Minibinder substitutions against a Gilliamella DUF3850 protein

The target is a DUF3850 domain-containing protein from Gilliamella.

Target sequence: MTTHELKIKSEYFMDVVKDIKKAEIRYNDRNYKVGDILVLHEIDGHGNRTGNQCTVIVSHILDDTEYLREGYVMLSIDNLLTKTGLSAHKSNSETSAQRTLSRLGYTDNGGEEWTPPLGKPPRFDLIDELRKEIAELKSQKHINEIKAQGIEEAVKNADNQTYIGVTGGEFSPQKQYRAEILVFADNLRGKND

Starting binder: GRRLRRQIEAKVDEYRAIAKRNVREFFRELGDGEDSERAYRATIRQLDLLFDDLAEEFLADVD

Folding the sequences together gives this model.
């Protein structure tokens, strides 16, 4: 395993970090090998290092002059998040890690070993799981907003009917119930948190 | 609102911690050395950049 220090333009840096960009075309002046680590240093439009960097692992090398200029290779790169999910062949996992391994389909074999899902080494799906949880939180907020709107419309409709028969004063039981119901609608929206 | 923002931030931080633990485990298996330590620190910074960007994305439509 050899570590190579390379520069990468800002426009591509986050794509690698986000596991969108999975290949690098480089002149093979470094004799790249499968299993090598690339430390990619972000550079700005003037070629200066920004101070940001990321790491990837070379998983495959294409050296084919039919498709690439001579001397160039295409390096398939794996995000380390993908690799860091490979093994739970360890002592204790944190509670949070245990939950994530279980949700990714790992099997707890006792003795603090975890087996990945059948047929494949685990992929790093943590971002996909996070996206699912965020979508669920937002969906629950939307449901609660619909409920709160329904409550407020019911109160408005009752107000329209009540004007015909309203006889209570400022502190009547009817006004107290109305206020409590509207507070409940506000609580569904999280206004009082 | 404020409640949803806190929930999102907490969930992002939970997953960030999981990712950092997985990275720590991966580099512990690779062994010691200056190059390995440098790559580890770079990877931790990469994770923080990633999760910060995700949090910004998730919060973009939250009041």
């Amino acid at each position: 395993m050899t570590t190579h220090e390379l520069k990468i333009k800002s426009e591509y840096f986050m794509d690698v970090v986000k596991d969108i960009k999975k290949a690098e075309i480089r002149y093979n002046d470094r004799n790249y090998k499968v299993g090598d680590i690339l430390v990619l240093h972000e550079i700005d439009g003037h070629g200066n290092r920004t101070g940001n960097q990321c790491t990837v692992i070379v998983s495959h090398i294409l050296d084919d002059t039919e498709y690439l200029r001579e001397g160039y290779v295409m390096l398939s790169i794996d995000n380390l998040l993908t690799k860091t999910g490979l093994s739970a062949h360890k002592s204790n996992s944190e509670t949070s890690a245990q939950r994530t391994l279980s949700r990714l389909g790992y099997t707890d074999n006792g003795g603090e070993e975890w087996t990945p899902p059948l047929g494949k080494p685990p992929r790093f799906d943590l971002i996909d799981e996070l996206r699912k949880e965020i979508a669920e939180l937002k969906s629950q907020k939307h449901i609660n907003e619909i409920k709160a709107q329904g409550i407020e419309e019911a109160v408005k409709n009752a107000d329209n009917q009540t004007y015909i028969g309203v006889t209570g004063g400022e502190f009547s039981p009817q006004k107290q119930y109305r206020a409590e119901i509207l507070v409940f609608a506000d609580n569904l929206r999280g206004k009082n948190d | 609102g404020r409640r949803l923002r806190r929930q999102i931030e907490a969930k992002v931080d939970e997953y960030r911690a999981i990712a950092k633990r997985n990275v720590r485990e991966f580099f512990r298996e690779l062994g010691d050395g200056e190059d390995s330590e440098r790559a580890y620190r770079a990877t931790i910074r990469q994770l923080d950049l990633l999760f910060d960007d995700l949090a910004e994305e998730f919060l973009a439509d939250v009041d």

Binding has not been measured, and every structure and outcome here is a computed prediction.

Step 1. Problem: If you try p.Arg21Lys in the binder's first helix, what do you anticipate for binding? Solution: Essentially no predicted change. Arginine forms a salt bridge with target Glu94, whereas lysine finds no lasting partner, suggesting that the bridge is dispensable. The starting binder remains the current lead.

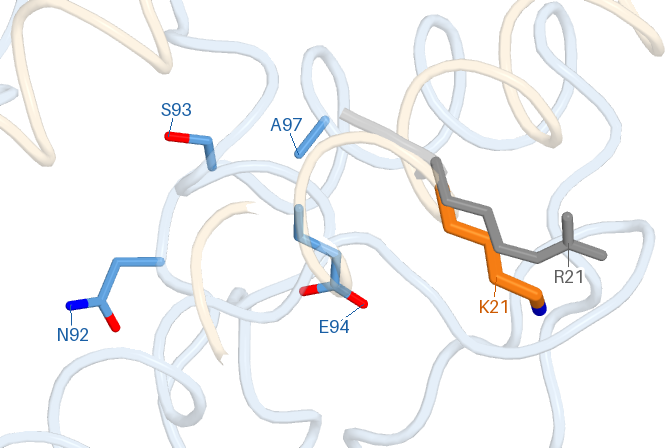
The p.Arg21Lys site, with the old side chain gray, the new one orange, and target residues including Glu94 blue. Throughout, dashed lines are the polar contacts of just the one model drawn; some don't hold up in repeat predictions, and the text doesn't count them.

Step 2. Problem: Is p.Tyr15Phe, in helix 1, enhancing, neutral or detrimental for predicted affinity? Solution: Neutral, so it is not kept. Removing the hydroxyl costs a hydrogen bond to target Glu133, but the ring still lies against target Leu126, Glu129, Leu130 and Glu133. Packing probably matters more here.

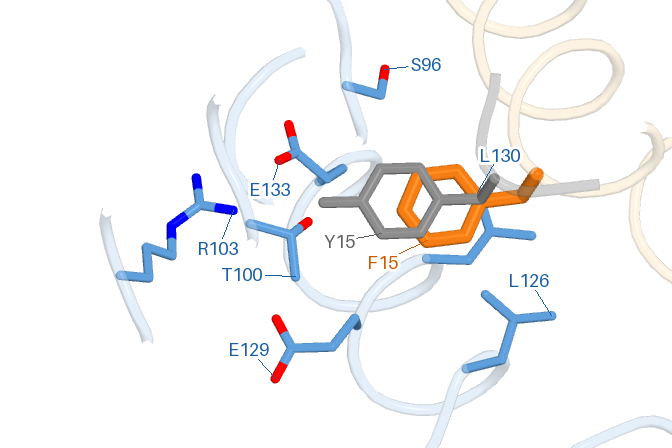
The p.Tyr15Phe site with target Leu126, Leu130 and Glu133.

Step 3. Problem: Would you classify the helix 1 variant p.Asn22His as affinity-enhancing, affinity-reducing or neutral? Solution: Neutral in the prediction, and not adopted. Asparagine grazes target Leu126, while histidine brushes target Ser87, Ala88 and Leu101. Neither polar side chain engages firmly.

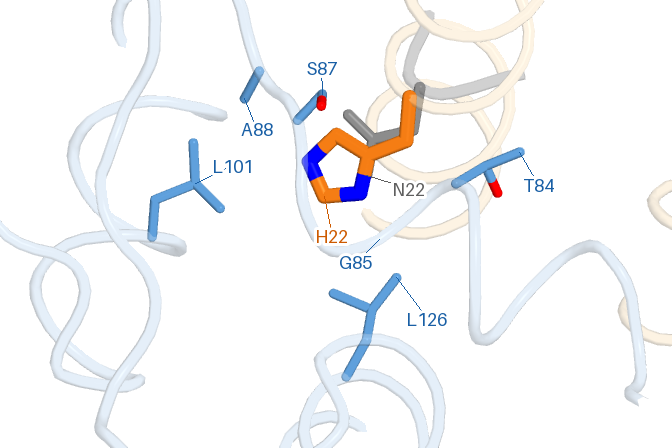
The p.Asn22His site with target Ser87, Ala88, Leu101 and Leu126.

Step 4. Problem: If I introduce p.Glu25Ala and p.Glu29Arg in helix 1 with p.Glu34Pro in helix 2, does binding go down? Solution: No, predicted binding holds steady, and the current lead stays. Binder position 29 trades a glancing contact with target Ser87 for a salt bridge to target Glu113, while binder positions 25 and 34 remain largely unengaged. An extra charge pair need not bring a net gain.

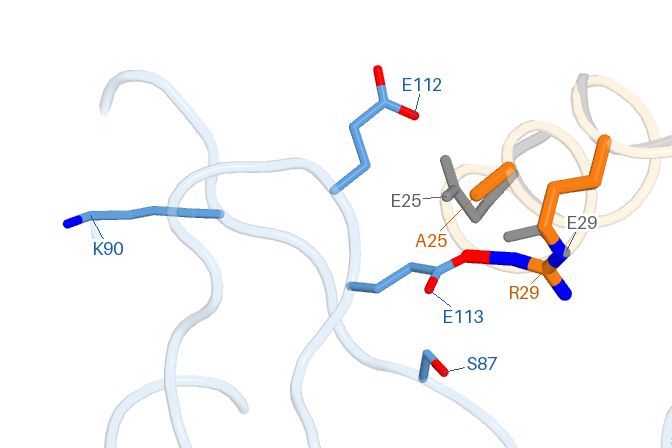
The p.Glu25Ala and p.Glu29Arg sites with target Ser87 and Glu113.

Step 5. Problem: Is binding impaired by p.Arg21Glu in helix 1 with p.Asp53Gly in helix 2? Solution: No, it is predicted to be preserved; neither is kept. Charge reversal removes the bridge to target Glu94, which again looks expendable. Glycine gives up only faint contacts with target Met14 and Lys18.

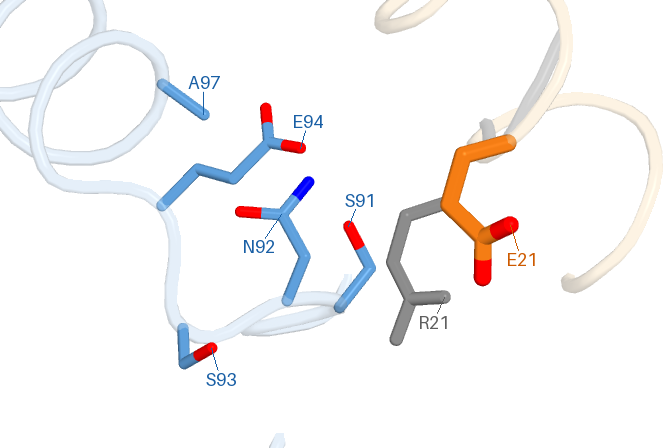
The p.Arg21Glu site with target Glu94 and Ala97.

Step 6. Problem: What do you anticipate from combining p.Tyr15Phe, p.Phe27Met and p.Glu29His in helix 1? Solution: Essentially unchanged predicted binding, so none carries forward. Binder Phe15 again packs without the hydrogen bond, while Met27 loses target Leu80 and His29 no longer grazes target Ser87. New packing between binder Leu4 and target Lys138 may compensate.

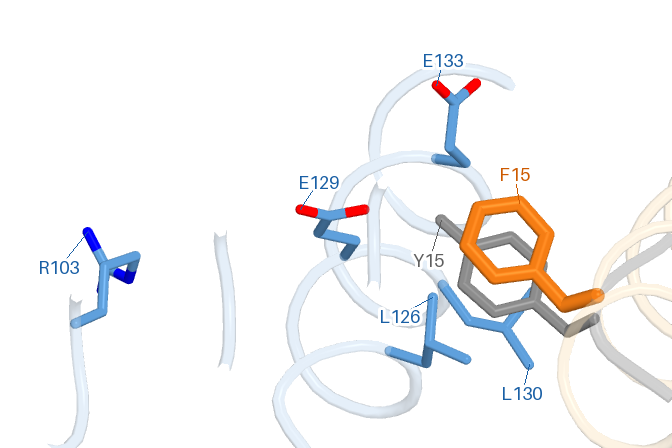
The p.Tyr15Phe site with target Leu126, Glu129 and Glu133.

Step 7. Problem: Are p.Ser36Ala and p.Arg38Leu, in helix 2, together enhancing, neutral or detrimental? Solution: Enhancing for predicted affinity, and this becomes the current lead. Binder Leu38 replaces a salt bridge to target Glu5 with packing against target Thr3 and Glu5. Binder Ala36 gains light contacts, and neighboring Asp35 adds a hydrogen bond to the backbone of target Thr3. The nonpolar, helix-favoring pair may sit better against this strand, though neither substitution is tested alone.

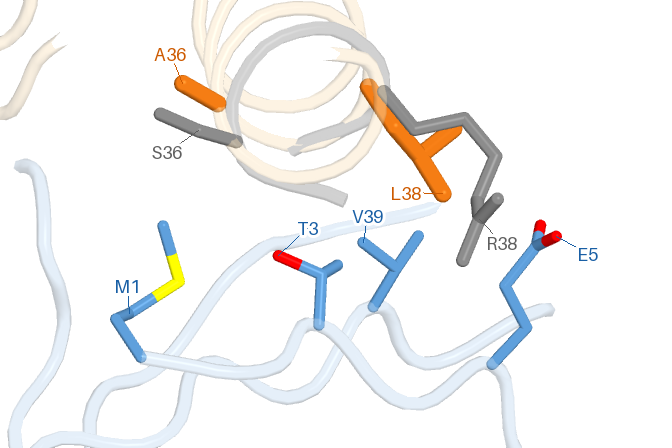
The p.Arg38Leu and p.Ser36Ala sites with target Met1, Thr3 and Glu5.

Step 8. Problem: Is the variant with p.Gln7Asn in helix 1 and p.Leu38Val in helix 2 affinity-enhancing, affinity-reducing or neutral? Solution: Affinity-reducing as modelled, and discarded. Asparagine retains glutamine's contact with target Leu137, but valine hardly reaches target Thr3 and Glu5. Its shorter reach is a plausible, though not isolated, cause.

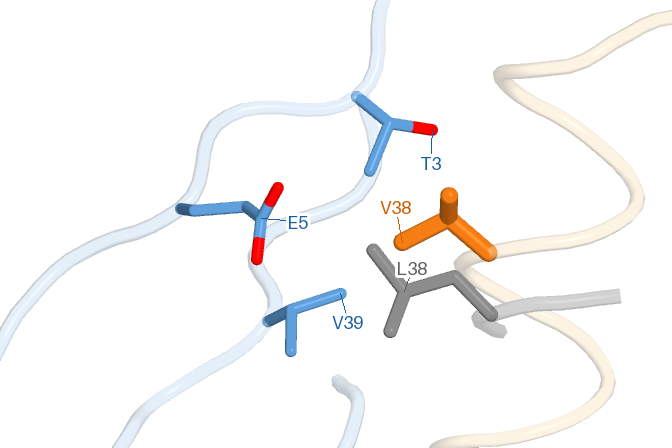
The p.Leu38Val site with target Thr3, Glu5 and Val39.

Step 9. Problem: If I introduce p.Phe27Ile in helix 1, does binding go down? Solution: No, predicted binding goes up, making this the current lead. Both side chains contact target Leu80, but binder Phe26 now also meets target Ile57, and binder Ala19 meets target Leu86. Compact isoleucine may let the helix settle while holding the contact that flexible methionine loses in step 6.

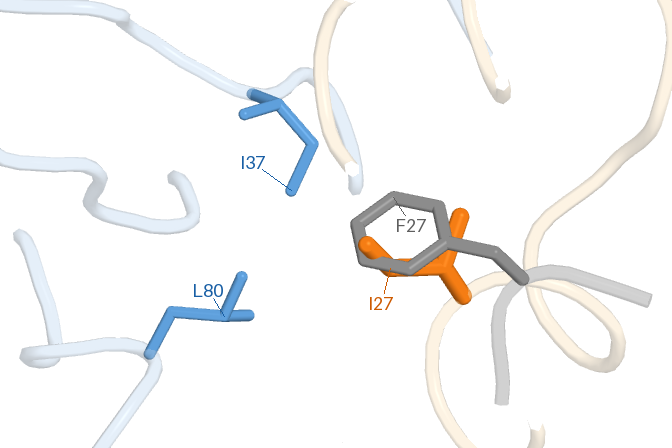
The p.Phe27Ile site with target Ile37 and Leu80.

Step 10. Problem: Is binding impaired by p.Arg21Glu in helix 1 with p.Arg45Pro and p.Leu47Ile in helix 2? Solution: Not at all; predicted binding is enhanced, and all three enter the current lead. Binder position 21 is unengaged before and after, proline loses arginine's contact with target Gln53, and isoleucine only grazes target Leu81, where leucine packs against Leu81 and Leu86. Binder Phe51 gains target Leu86, but the contacts do not clearly explain the improvement.

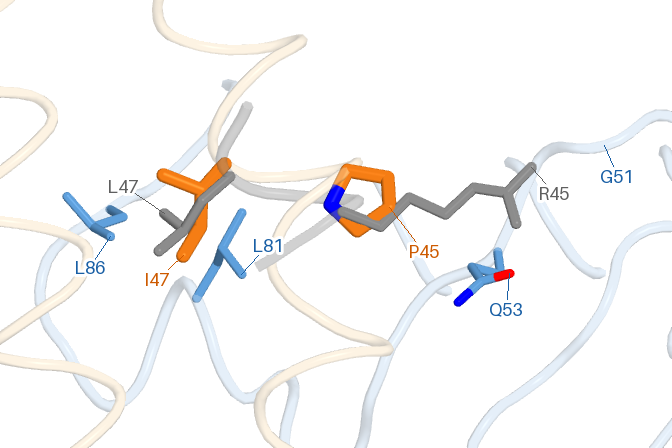
The p.Leu47Ile and p.Arg45Pro sites with target Gln53, Leu81 and Leu86.

Step 11. Problem: If you try p.Ala39Glu and p.Phe58Tyr in helix 2, what do you anticipate? Solution: A large decline in predicted binding; both are dropped. Tyrosine preserves phenylalanine's contacts, including target Leu130, Arg131 and Ile134. Glutamate loses alanine's packing against target Ile37, the binder shifts, and its Ile27 leaves target Leu80. A larger, charged residue probably suits this hydrophobic patch poorly, although the two effects are not separated.

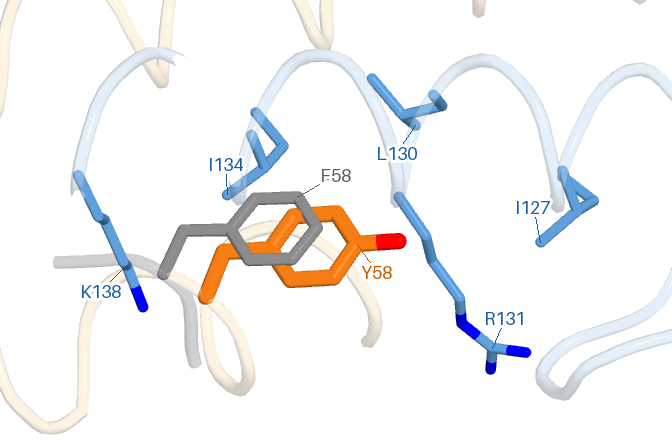
The p.Phe58Tyr site with target Leu130, Arg131 and Ile134.

Step 12. Problem: Is p.Ile8Val, in helix 1, enhancing, neutral or detrimental for predicted affinity? Solution: Neutral, so isoleucine stays. Both branched side chains rest against target Ile134, suggesting that the extra carbon adds little.

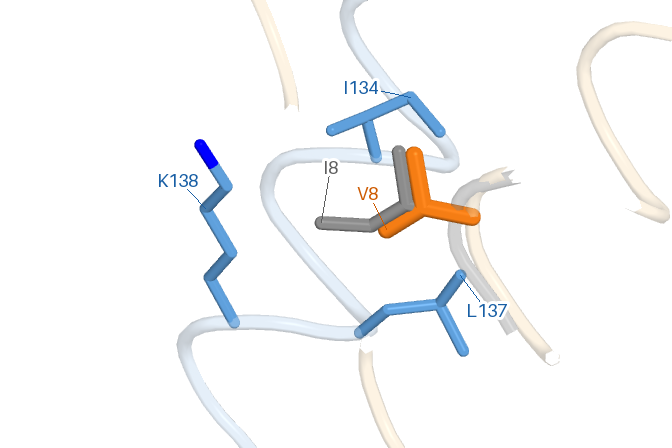
The p.Ile8Val site with target Ile134, Leu137 and Lys138.

Step 13. Problem: Is the helix 2 variant p.Phe51Trp affinity-enhancing, affinity-reducing or neutral? Solution: Affinity-reducing in the prediction, and not retained. Phenylalanine nestles among target Leu86, Ile127 and Leu130, whereas tryptophan merely skims Leu130. The larger ring seems not to fit this hydrophobic cluster.

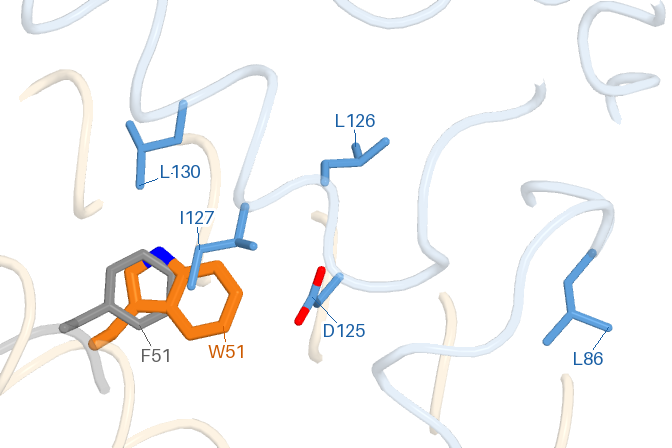
The p.Phe51Trp site with target Leu86, Ile127 and Leu130.

Step 14. Problem: If I introduce p.Gly31Val and p.Asp61Tyr in the binder's loops, does binding go down? Solution: Yes, predicted binding drops sharply, and neither is kept. Tyrosine forfeits aspartate's salt bridge to target Lys138. Valine brushes target Gly35 instead of Met1, and binder Phe26 loses target Ile57 and Thr84. The missing charge, a less flexible turn, or both could be responsible.

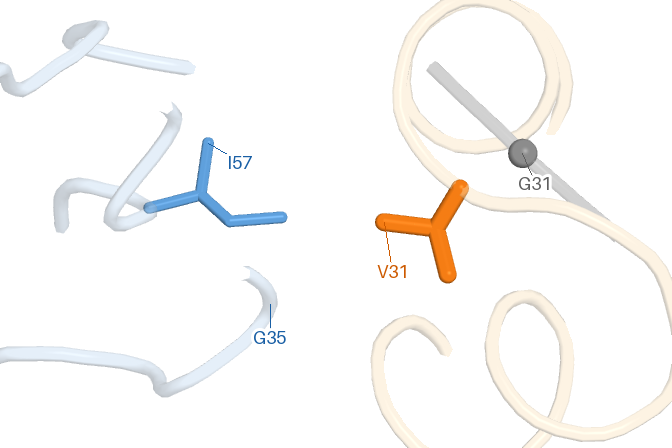
The p.Gly31Val site with target Gly35 and Ile57, the old binder overlaid on the new pose.

Step 15. Problem: Is binding impaired by p.Phe26Leu in helix 1 with p.Thr43Ser and p.Glu57Arg in helix 2? Solution: Yes, predicted binding is impaired, so the current lead stands. Leucine misses the ring's contact with target Thr84, and serine loses threonine's hydrogen bond to target Thr55 and close packing against Leu80. Arginine breaks the salt bridge to like-charged target Arg131. Any of these losses may contribute.

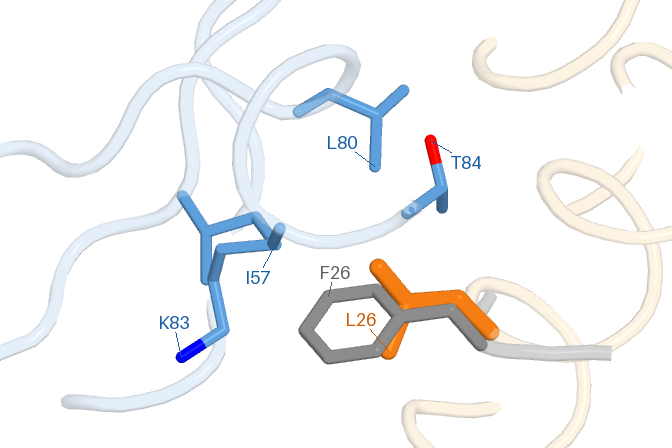
The p.Phe26Leu site with target Ile57, Leu80, Lys83 and Thr84.

The best design comes from step 10 and carries p.Arg21Glu, p.Phe27Ile, p.Ser36Ala, p.Arg38Leu, p.Arg45Pro and p.Leu47Ile. It is predicted to be far better than the start, with a confidently modelled interface.

Final binder: GRRLRRQIEAKVDEYRAIAKENVREFIRELGDGEDAELAYRATIPQIDLLFDDLAEEFLADVD

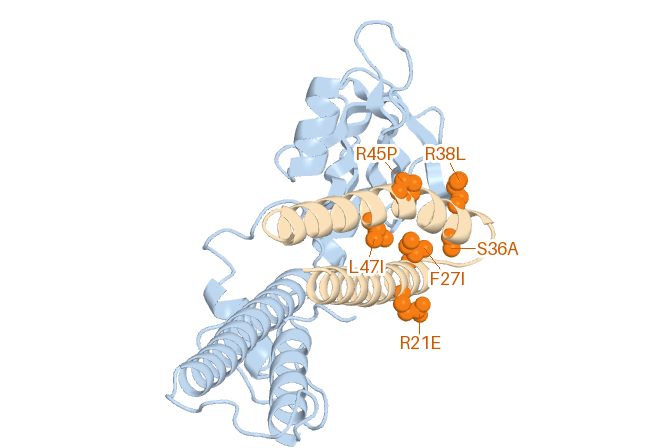
The whole final complex, with the target pale blue, the binder pale orange and substituted side chains as orange spheres.

The predictions favor hydrophobic side chains of well-matched size on two target surfaces. Along the target helix spanning Leu126 to Lys141, the binder presents isoleucine or valine at 8, tyrosine or phenylalanine at 15, and phenylalanine at 51 and 58. Binder Lys11, Glu57 and Asp61 add salt bridges to target Glu133, Arg131 and Lys138, respectively. Against the target's strands and Leu80 region, the favored binder has an aromatic Phe26, a compact Ile27, a longer nonpolar Leu38, a small Ala39 and a hydrogen-bonding Thr43.

The predictions disfavor tryptophan at binder position 51. With less certainty, because these substitutions come in combinations, they also argue against shortening binder Leu38, placing glutamate at 39, replacing Gly31 with valine, trimming Phe26 or Thr43, and removing the negative charges at 57 and 61.